# Fitting a helical minibinder to a CheW-like domain

A surface built from prolines, valines and exposed backbone poses an awkward chemical problem. Its nonpolar side chains need a partner of matching shape, while any backbone group that gets covered loses its hydrogen bonds to water and needs replacements.

Our target, a CheW-like domain-containing protein from Oscillatoriales, offers such a surface to a 73-residue minibinder. Every structure and binding outcome here is a prediction, with no affinity measurement behind it.

Target sequence: MGNGEWGMGNWELGMGNWELQFNNLTMNKFLSFSLTPEVEAMLPSQQLATILSLDPTTIVPIPDMPAAVVGVSLWQGQVLWLVDLAYLLGFEPLLTPEYHQSKRSVLRVTSPGKTLGLLVHQVGQLMRFKTQQIQPPTTMITSTTGQYIKGTVRNYQDETLLIVDVEAILEGFE

Starting binder: EEYRERFEGFSLKRLEQLERIIKAMLEYYGEKAKKGNGKNAKSEKKFLKRLRKAYEFYKELREEKEAREEKAE

Predicted starting complex, target first:
């Protein structure tokens, strides 16, 4: 989110009309993707740095990490930590022995000073939704899943897409 | 533990590959930690500690698998 890098002039000028500017800025852009063949999700496109394809055999698993942390791989000469996003959210893990030899899609997400690779089933499309189309997560979402979901949207086929809270995931990783 | 069982099915070739990758990471981040300015020194040392543990873990698995394959000849 780089809000702190916006100038002092915007901060001072917007004090009285700041909420109106957020309403105009709440046309929300997402990248959609599937977590499992049955579950679709989205994340804010502004937090997506790169989509890459990764051979799971090149991931180095690190012992004594949370179960959803698959390990690390080298990307552009730097370490990229990798999380099985479906598993983190309480669904069946994406990485099973059956997928051992298949390349996997990775969503590299960022915030200031933090980066993480999220393994997903299949990358989707860029989508736009107005804030009024976003619903709060239901009470049926478990506490594990709910801490990383900040909303839902229904698509044109009346399917629910989960909006992933990338900031919460990045903050929980440390 | 559960993570150890997960890794015992790895082939000898993959264990050797993982060991090589971790060794390269240790060299790179070991040099980086020596040049550290102290601002991120704690997190870098913590990561190096995890890498050293991973290196020893995979080295042990490789040696165990080599021993089993030699006895199976």
């Amino acid at each position: 989110m780089g809000n702190g890098e916006w100038g002092m002039g915007n901060w001072e000028l917007g004090m009285g009309n700041w909420e109106l500017q957020f309403n105009n800025l709440t046309m929300n852009k997402f990248l959609s993707f599937s977590l499992t063949p049955e579950v679709e999700a989205m994340l804010p496109s502004q937090q997506l740095a790169t989509i890459l394809s990764l051979d799971p055999t090149t991931i180095v698993p690190i012992p004594d990490m949370p179960a959803a942390v698959v390990g690390v791989s080298l990307w552009q000469g730097q370490v990229l930590w990798l999380v099985d996003l479906a598993y983190l959210l309480g669904f069946e893990p994406l990485l099973t022995p059956e997928y051992h030899q298949s390349k996997r899609s990775v969503l590299r997400v960022t915030s200031p000073g933090k980066t993480l690779g999220l393994l997903v089933h299949q990358v989707g499309q860029l989508m736009r939704f107005k804030t009024q189309q976003i619903q709060p997560p239901t009470t049926m979402i478990t506490s594990t899943t709910g801490q990383y979901i900040k909303g839902t949207v229904r698509n044109y086929q009346d399917e629910t897409l989960l909006i992933v809270d990338v900031e919460a995931i990045l903050e929980g990783f440390e | 533990e559960e993570y150890r069982e997960r890794f015992e099915g790895f082939s000898l070739k993959r264990l050797e590959q993982l060991e090589r990758i971790i060794k390269a990471m240790l060299e790179y981040y070991g040099e980086k930690a020596k040049k550290g300015n102290g601002k991120n020194a704690k997190s870098e040392k913590k990561f190096l500690k995890r890498l050293r543990k991973a290196y020893e873990f995979y080295k042990e698995l490789r040696e165990e698998k080599e021993a089993r394959e030699e006895k199976a000849e």

In the starting model, the binder's helices lie across a target loop running from Ile59 to Met65 and neighbouring strands bearing Val72, Leu74, Val79 and Trp81. Each candidate substitutes binder residues in the best design so far and is compared with that design.

## 1. Met25 to Leu

Met25, in the binder's second helix, rests against target Val72 and Leu74. The leucine variant's affinity is estimated to be lower than the starting design's, so methionine stays. The variant cannot be placed reliably on the target. Since both side chains are nonpolar, shape is the likelier problem.

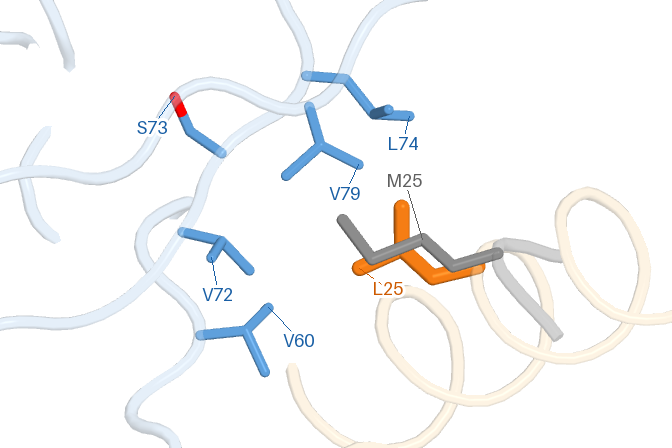
Met25 to Leu near target Val72, Leu74 and Val79, with the old side chain gray, the new one orange and target residues blue. These views use one predicted model apiece and draw its polar contacts as dashes; the discussion ignores those that don't recur across predictions.

## 2. Glu1 to Lys and Tyr28 to His

Glu1, at the binder's tip, grazes target Asp64, and Tyr28 in the second helix brushes target Gly77. The pair seems not to matter for predicted binding and is set aside. Lys1 finds no lasting partner and His28 stays marginal, suggesting that neither original residue contributes much.

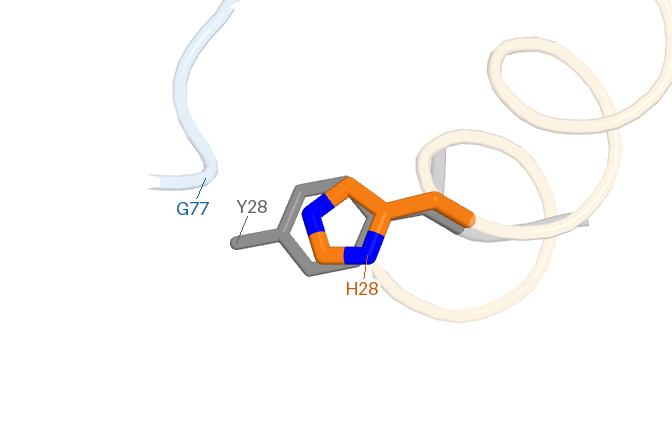
Tyr28 to His beside target Gly77.

## 3. Arg14 to Leu and Tyr58 to His

Arg14, in the second helix, leans on target Thr57. Tyr58, in the third, lies against target Pro61 and hydrogen-bonds to its backbone. This candidate loses heavily on predicted affinity and is dropped. No dependable pose emerges. Leucine's side chain cannot hydrogen-bond and histidine has less reach than tyrosine, so either could be responsible.

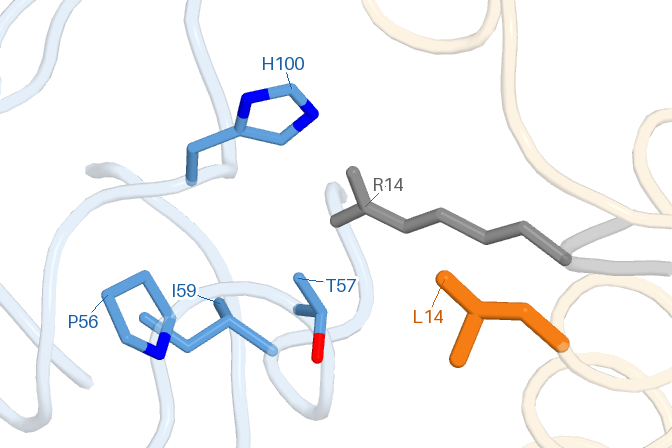
Arg14 to Leu near target Pro56, Thr57 and Ile59.

## 4. Arg50 to Glu and Tyr58 to Phe

Both sit in the third helix, Arg50 against target Met65 and Tyr58 bonded to the backbone of target Pro61. Swapping in this pair is expected to weaken binding, and neither is kept. The new pose is uncertain. Phenylalanine lacks the bonding hydroxyl, and glutamate may repel target Asp64, but the effects cannot be separated.

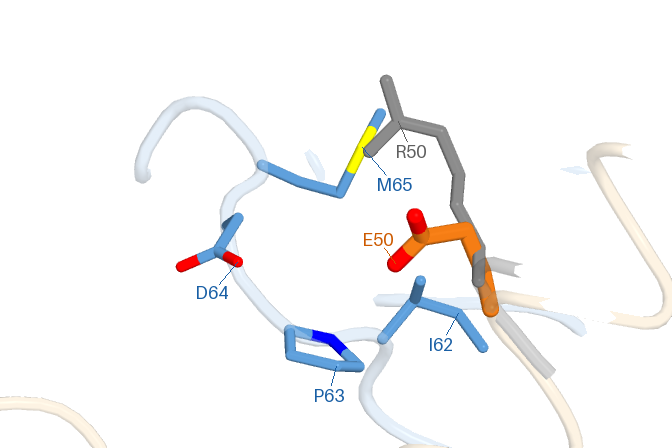
Arg50 to Glu alongside target Ile62 through Met65.

## 5. Glu73 to Gln

Glu73 ends the binder chain and has no stable contact with the target. Affinity is estimated to be close to the starting design's, which remains in place. Glutamine makes no lasting contact either, so this charge probably lies too far away to matter.

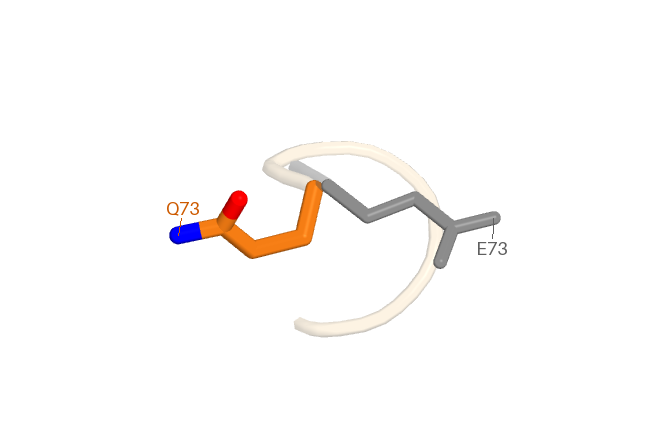
Glu73 to Gln, with the old binder overlaid on the new pose and no target residue near enough to draw.

## 6. Lys53 to Thr and Phe57 to Leu

In the third helix, Lys53 forms a salt bridge with target Asp64, while Phe57 covers target Pro63. The substitutions appear to make little difference to computed binding and are not carried forward. Leu57 still covers the proline, but Thr53 loses the bridge. That charge pair may be worth little because water competes for both partners.

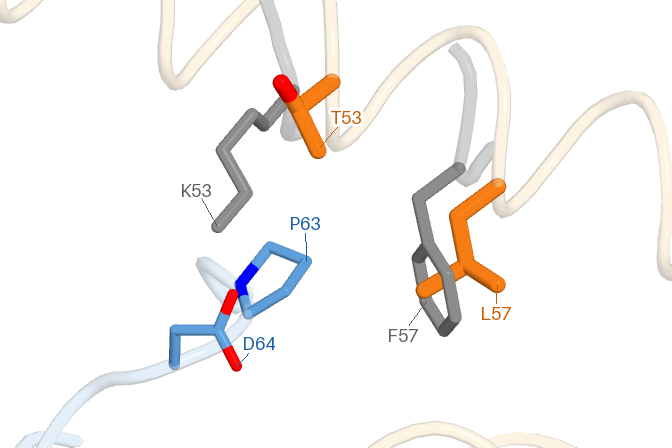
Lys53 to Thr and Phe57 to Leu beside target Pro63 and Asp64.

## 7. Arg14 to Gln

Here Arg14, which lies against target Thr57, changes alone. Against the best design so far, the variant loses on predicted affinity, so arginine stays. Its placement is unresolved, but the result suggests that polarity is not enough: arginine's length, positive charge or both seem to count.

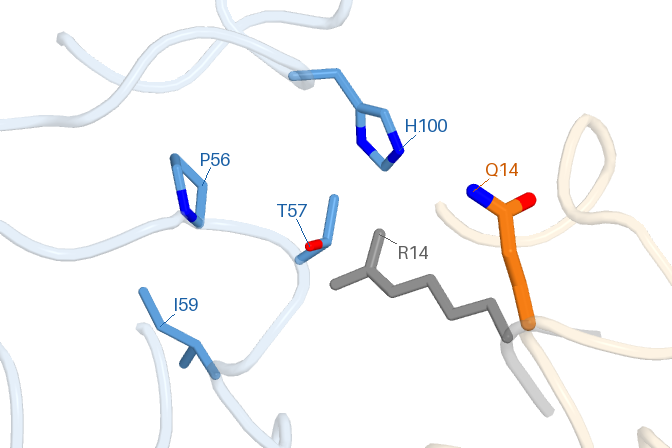
Arg14 to Gln, overlaid on the earlier design's pose, near target Pro56, Thr57 and Ile59.

## 8. Tyr3 to Pro

Tyr3, in the first helix, touches target Met65 and Ala67 and hydrogen-bonds to the Met65 backbone. Proline is expected to leave binding about equally strong, and it is not adopted. Pro3 holds none of those contacts, which implies they are dispensable. Proline also tends to be tolerated near a helix's beginning.

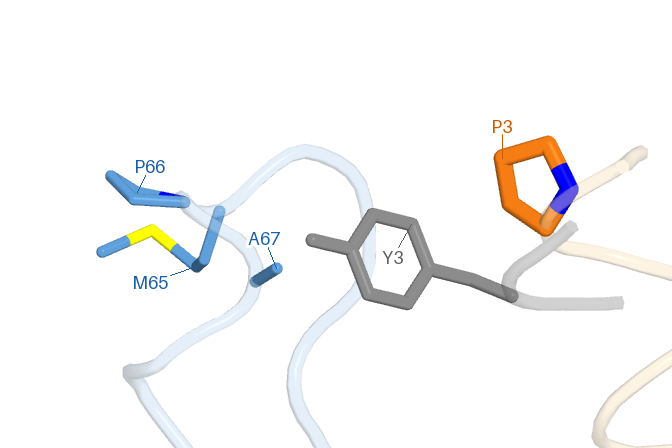
Tyr3 to Pro near target Met65, Pro66 and Ala67.

## 9. Met25 to Ile

Isoleucine replaces the methionine lying on target Val72 and Leu74. Estimated affinity is close to that of the best design so far, which is retained. Ile25 meets target Val72 and Val79. Unlike leucine, it branches right beside the backbone, a shape these strands may accommodate more readily.

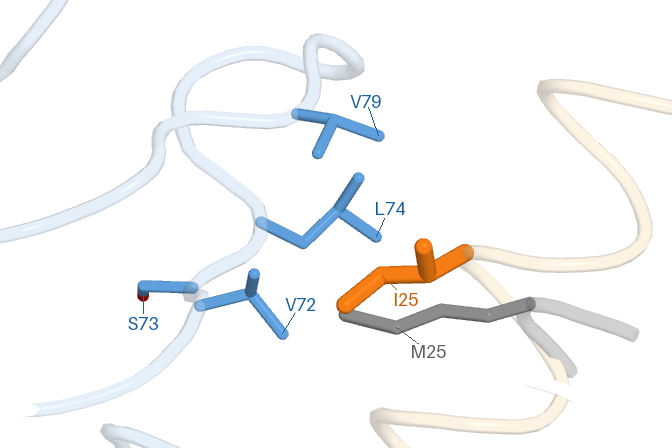
Met25 to Ile among target Val72, Ser73, Leu74 and Val79.

## 10. Phe7 to Tyr and Tyr28 to Gln

Phe7, in the first helix, sits against target Pro61, while Tyr28 skims target Gly77. Together the substitutions seem to help predicted binding, and both are carried forward.

Tyr7 keeps the proline contact, and Gln28 lightly touches target Leu74 and Gly77. Elsewhere, binder Met25 reaches target Ser73, while binder Tyr3 and Tyr29 lose hydrogen bonds to the target backbone. These shifts do not clearly explain the gain, and neither substitution can claim it alone.

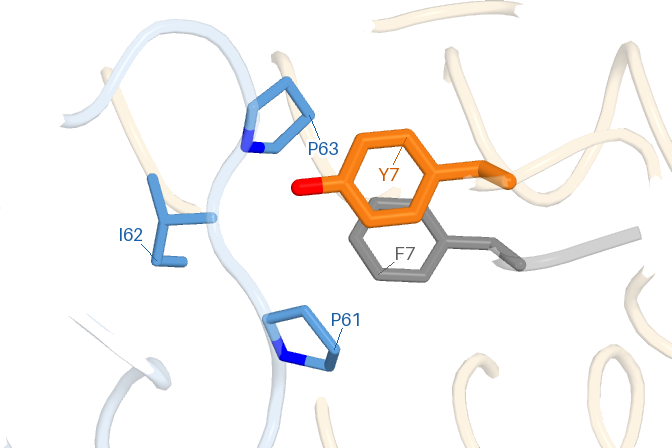
Phe7 to Tyr beside target Pro61, Ile62 and Pro63.

## 11. Phe10 to Lys and Leu18 to Ala

Phe10, in a binder loop, now only grazes target Pro61, whereas Leu18 in the second helix presses on target Val60 and Pro61. The candidate loses on computed affinity and is discarded. It yields no trustworthy pose, though stripping nonpolar bulk from beside this target loop is a plausible cause.

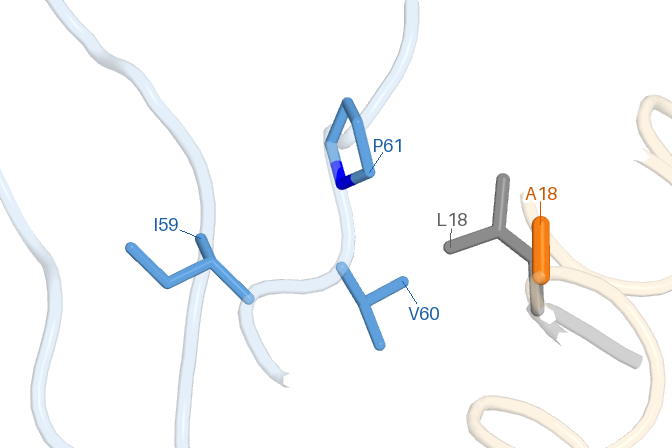
Leu18 to Ala, overlaid on the earlier design's pose, near target Ile59, Val60 and Pro61.

## 12. Arg14 to Pro and Tyr58 to Glu

Arg14 now hydrogen-bonds to the target backbone at Thr57 and Ile59, and Tyr58 does so at Pro61. Swapping in this pair is expected to make a far weaker binder, so both are rejected. The complex cannot be modelled with confidence. Neither replacement can normally donate those hydrogen bonds, and proline may also distort the helix.

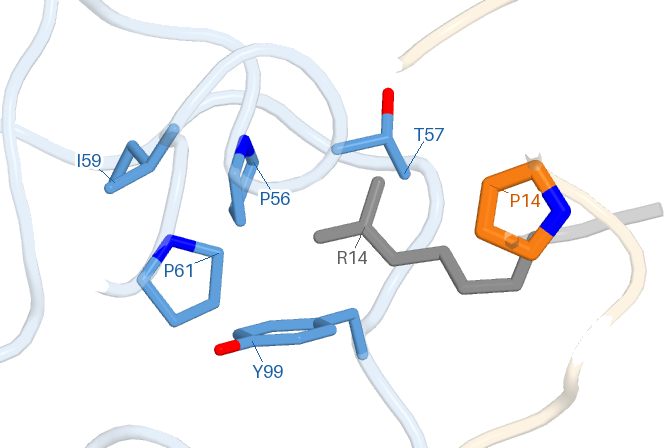
Arg14 to Pro, overlaid on the earlier design's pose, near target Thr57, Ile59 and Pro61.

## 13. Ile22 to Leu and Ser43 to Arg

Ile22, in the second helix, contacts target Val60, while Ser43 in the third has no regular partner. The variant's affinity is estimated to be higher, making it the best design so far.

Leu22 stays on Val60, and Arg43 hydrogen-bonds to the backbone of target Gly113 and lies along target Lys114. Binder Phe47 and Leu51 also gain contacts with target Phe173 and Val72, respectively. Arginine's reach probably widens the interface, although leucine may contribute by adjusting the fit.

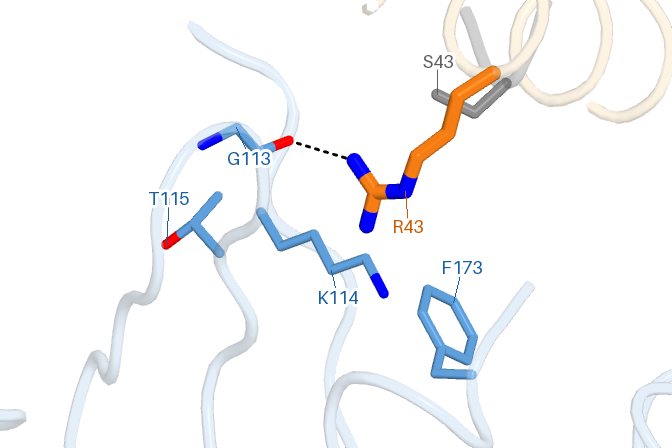
Ser43 to Arg, with the old binder overlaid on the new pose, near target Gly113, Lys114 and Phe173.

## 14. Leu18 to Ser and Leu51 to Met

Leu18 covers target Val60 and Pro61, and Leu51 in the third helix meets target Val72 and Val79. The pair seems to hurt predicted binding badly and is dropped.

Ser18 scarcely reaches Val60, Met51 shifts to target Trp81, and binder Arg14 loses its hydrogen bonds to the target backbone. As in candidate 11, shrinking Leu18 may loosen the grip on the loop, but again a second substitution could share the blame.

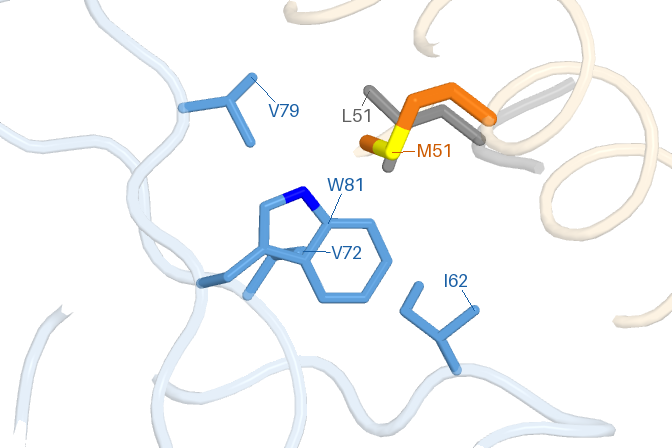
Leu51 to Met among target Ile62, Val72, Val79 and Trp81.

## 15. Arg14 to Asp

Aspartate replaces the arginine bonded to the target backbone at Thr57 and Ile59. The variant loses by a wide margin on predicted affinity, and arginine stays. Asp14 makes no lasting contact, and binder Leu18 slips off target Pro61. A short, negative side chain is probably a poor partner for backbone carbonyl oxygens.

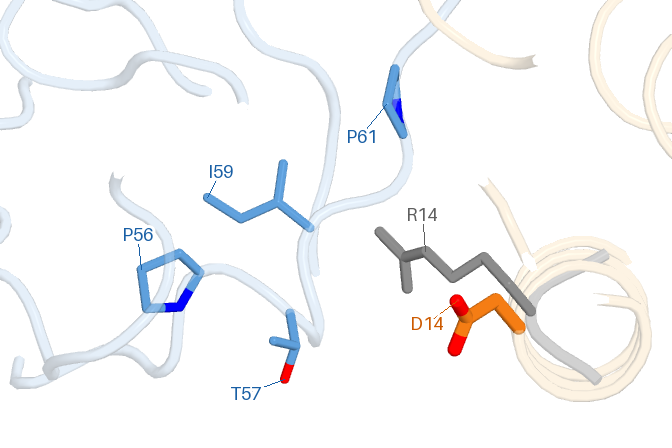
Arg14 to Asp near target Thr57, Ile59 and Pro61.

## 16. Met25 to Val

Met25 now spans target Val72, Ser73, Leu74 and Val79. Swapping in valine is expected to give a stronger binder, and it is kept.

Val25 retains all but Ser73, while binder Ile21, Leu22 and Arg43 gain contacts with target Thr58, Ile62 and Glu174, respectively. Valine branches like isoleucine but is smaller, perhaps letting the helix settle closer. That fits the leucine and isoleucine results, though those come from the starting design.

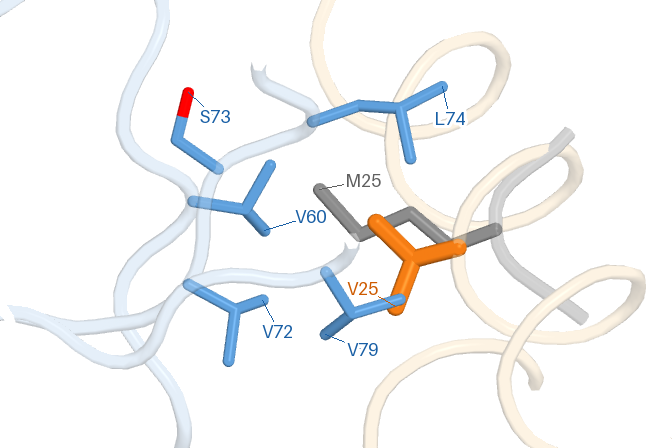
Met25 to Val near target Val60, Val72, Leu74 and Val79.

## What this target wants from a binder

Candidate 16 is the overall best, predicted to bind far better than the start. It carries Phe7 to Tyr, Ile22 to Leu, Met25 to Val, Tyr28 to Gln and Ser43 to Arg.

Final binder: EEYRERYEGFSLKRLEQLERILKAVLEQYGEKAKKGNGKNAKREKKFLKRLRKAYEFYKELREEKEAREEKAE

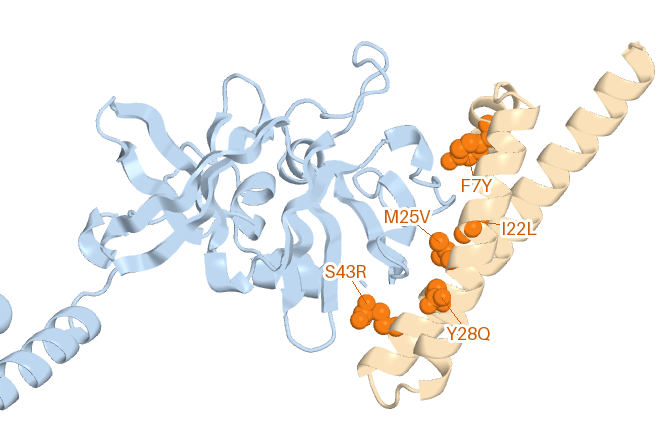
The final complex, with the target pale blue, the binder pale orange and side chains that differ from the start as orange spheres.

The predictions favor a continuous nonpolar face. Binder Leu18, Ile21 and Leu22 surround target Val60, while binder Val25, Tyr29, Phe47 and Leu51 cover the target strands. Position 25 does best with a compact side chain branched near the backbone. Binder Tyr7 and Phe57 cover target Pro61 and Pro63, though leucine appears adequate at 57.

Around that face, they favor long hydrogen-bond donors that reach the target backbone: Arg14 to Thr57, Arg43 to Gly113, Arg50 to Asp64 and Tyr58 to Pro61. The case for Arg14 is firmest, since the others change only in pairs. The binder's chain ends, Tyr3 and Lys53 seem to matter little.

The predictions argue against replacing Arg14, especially with an acid, and against leucine at 25. More tentatively, they also disfavor shrinking Leu18 or giving up the hydroxyl of Tyr58.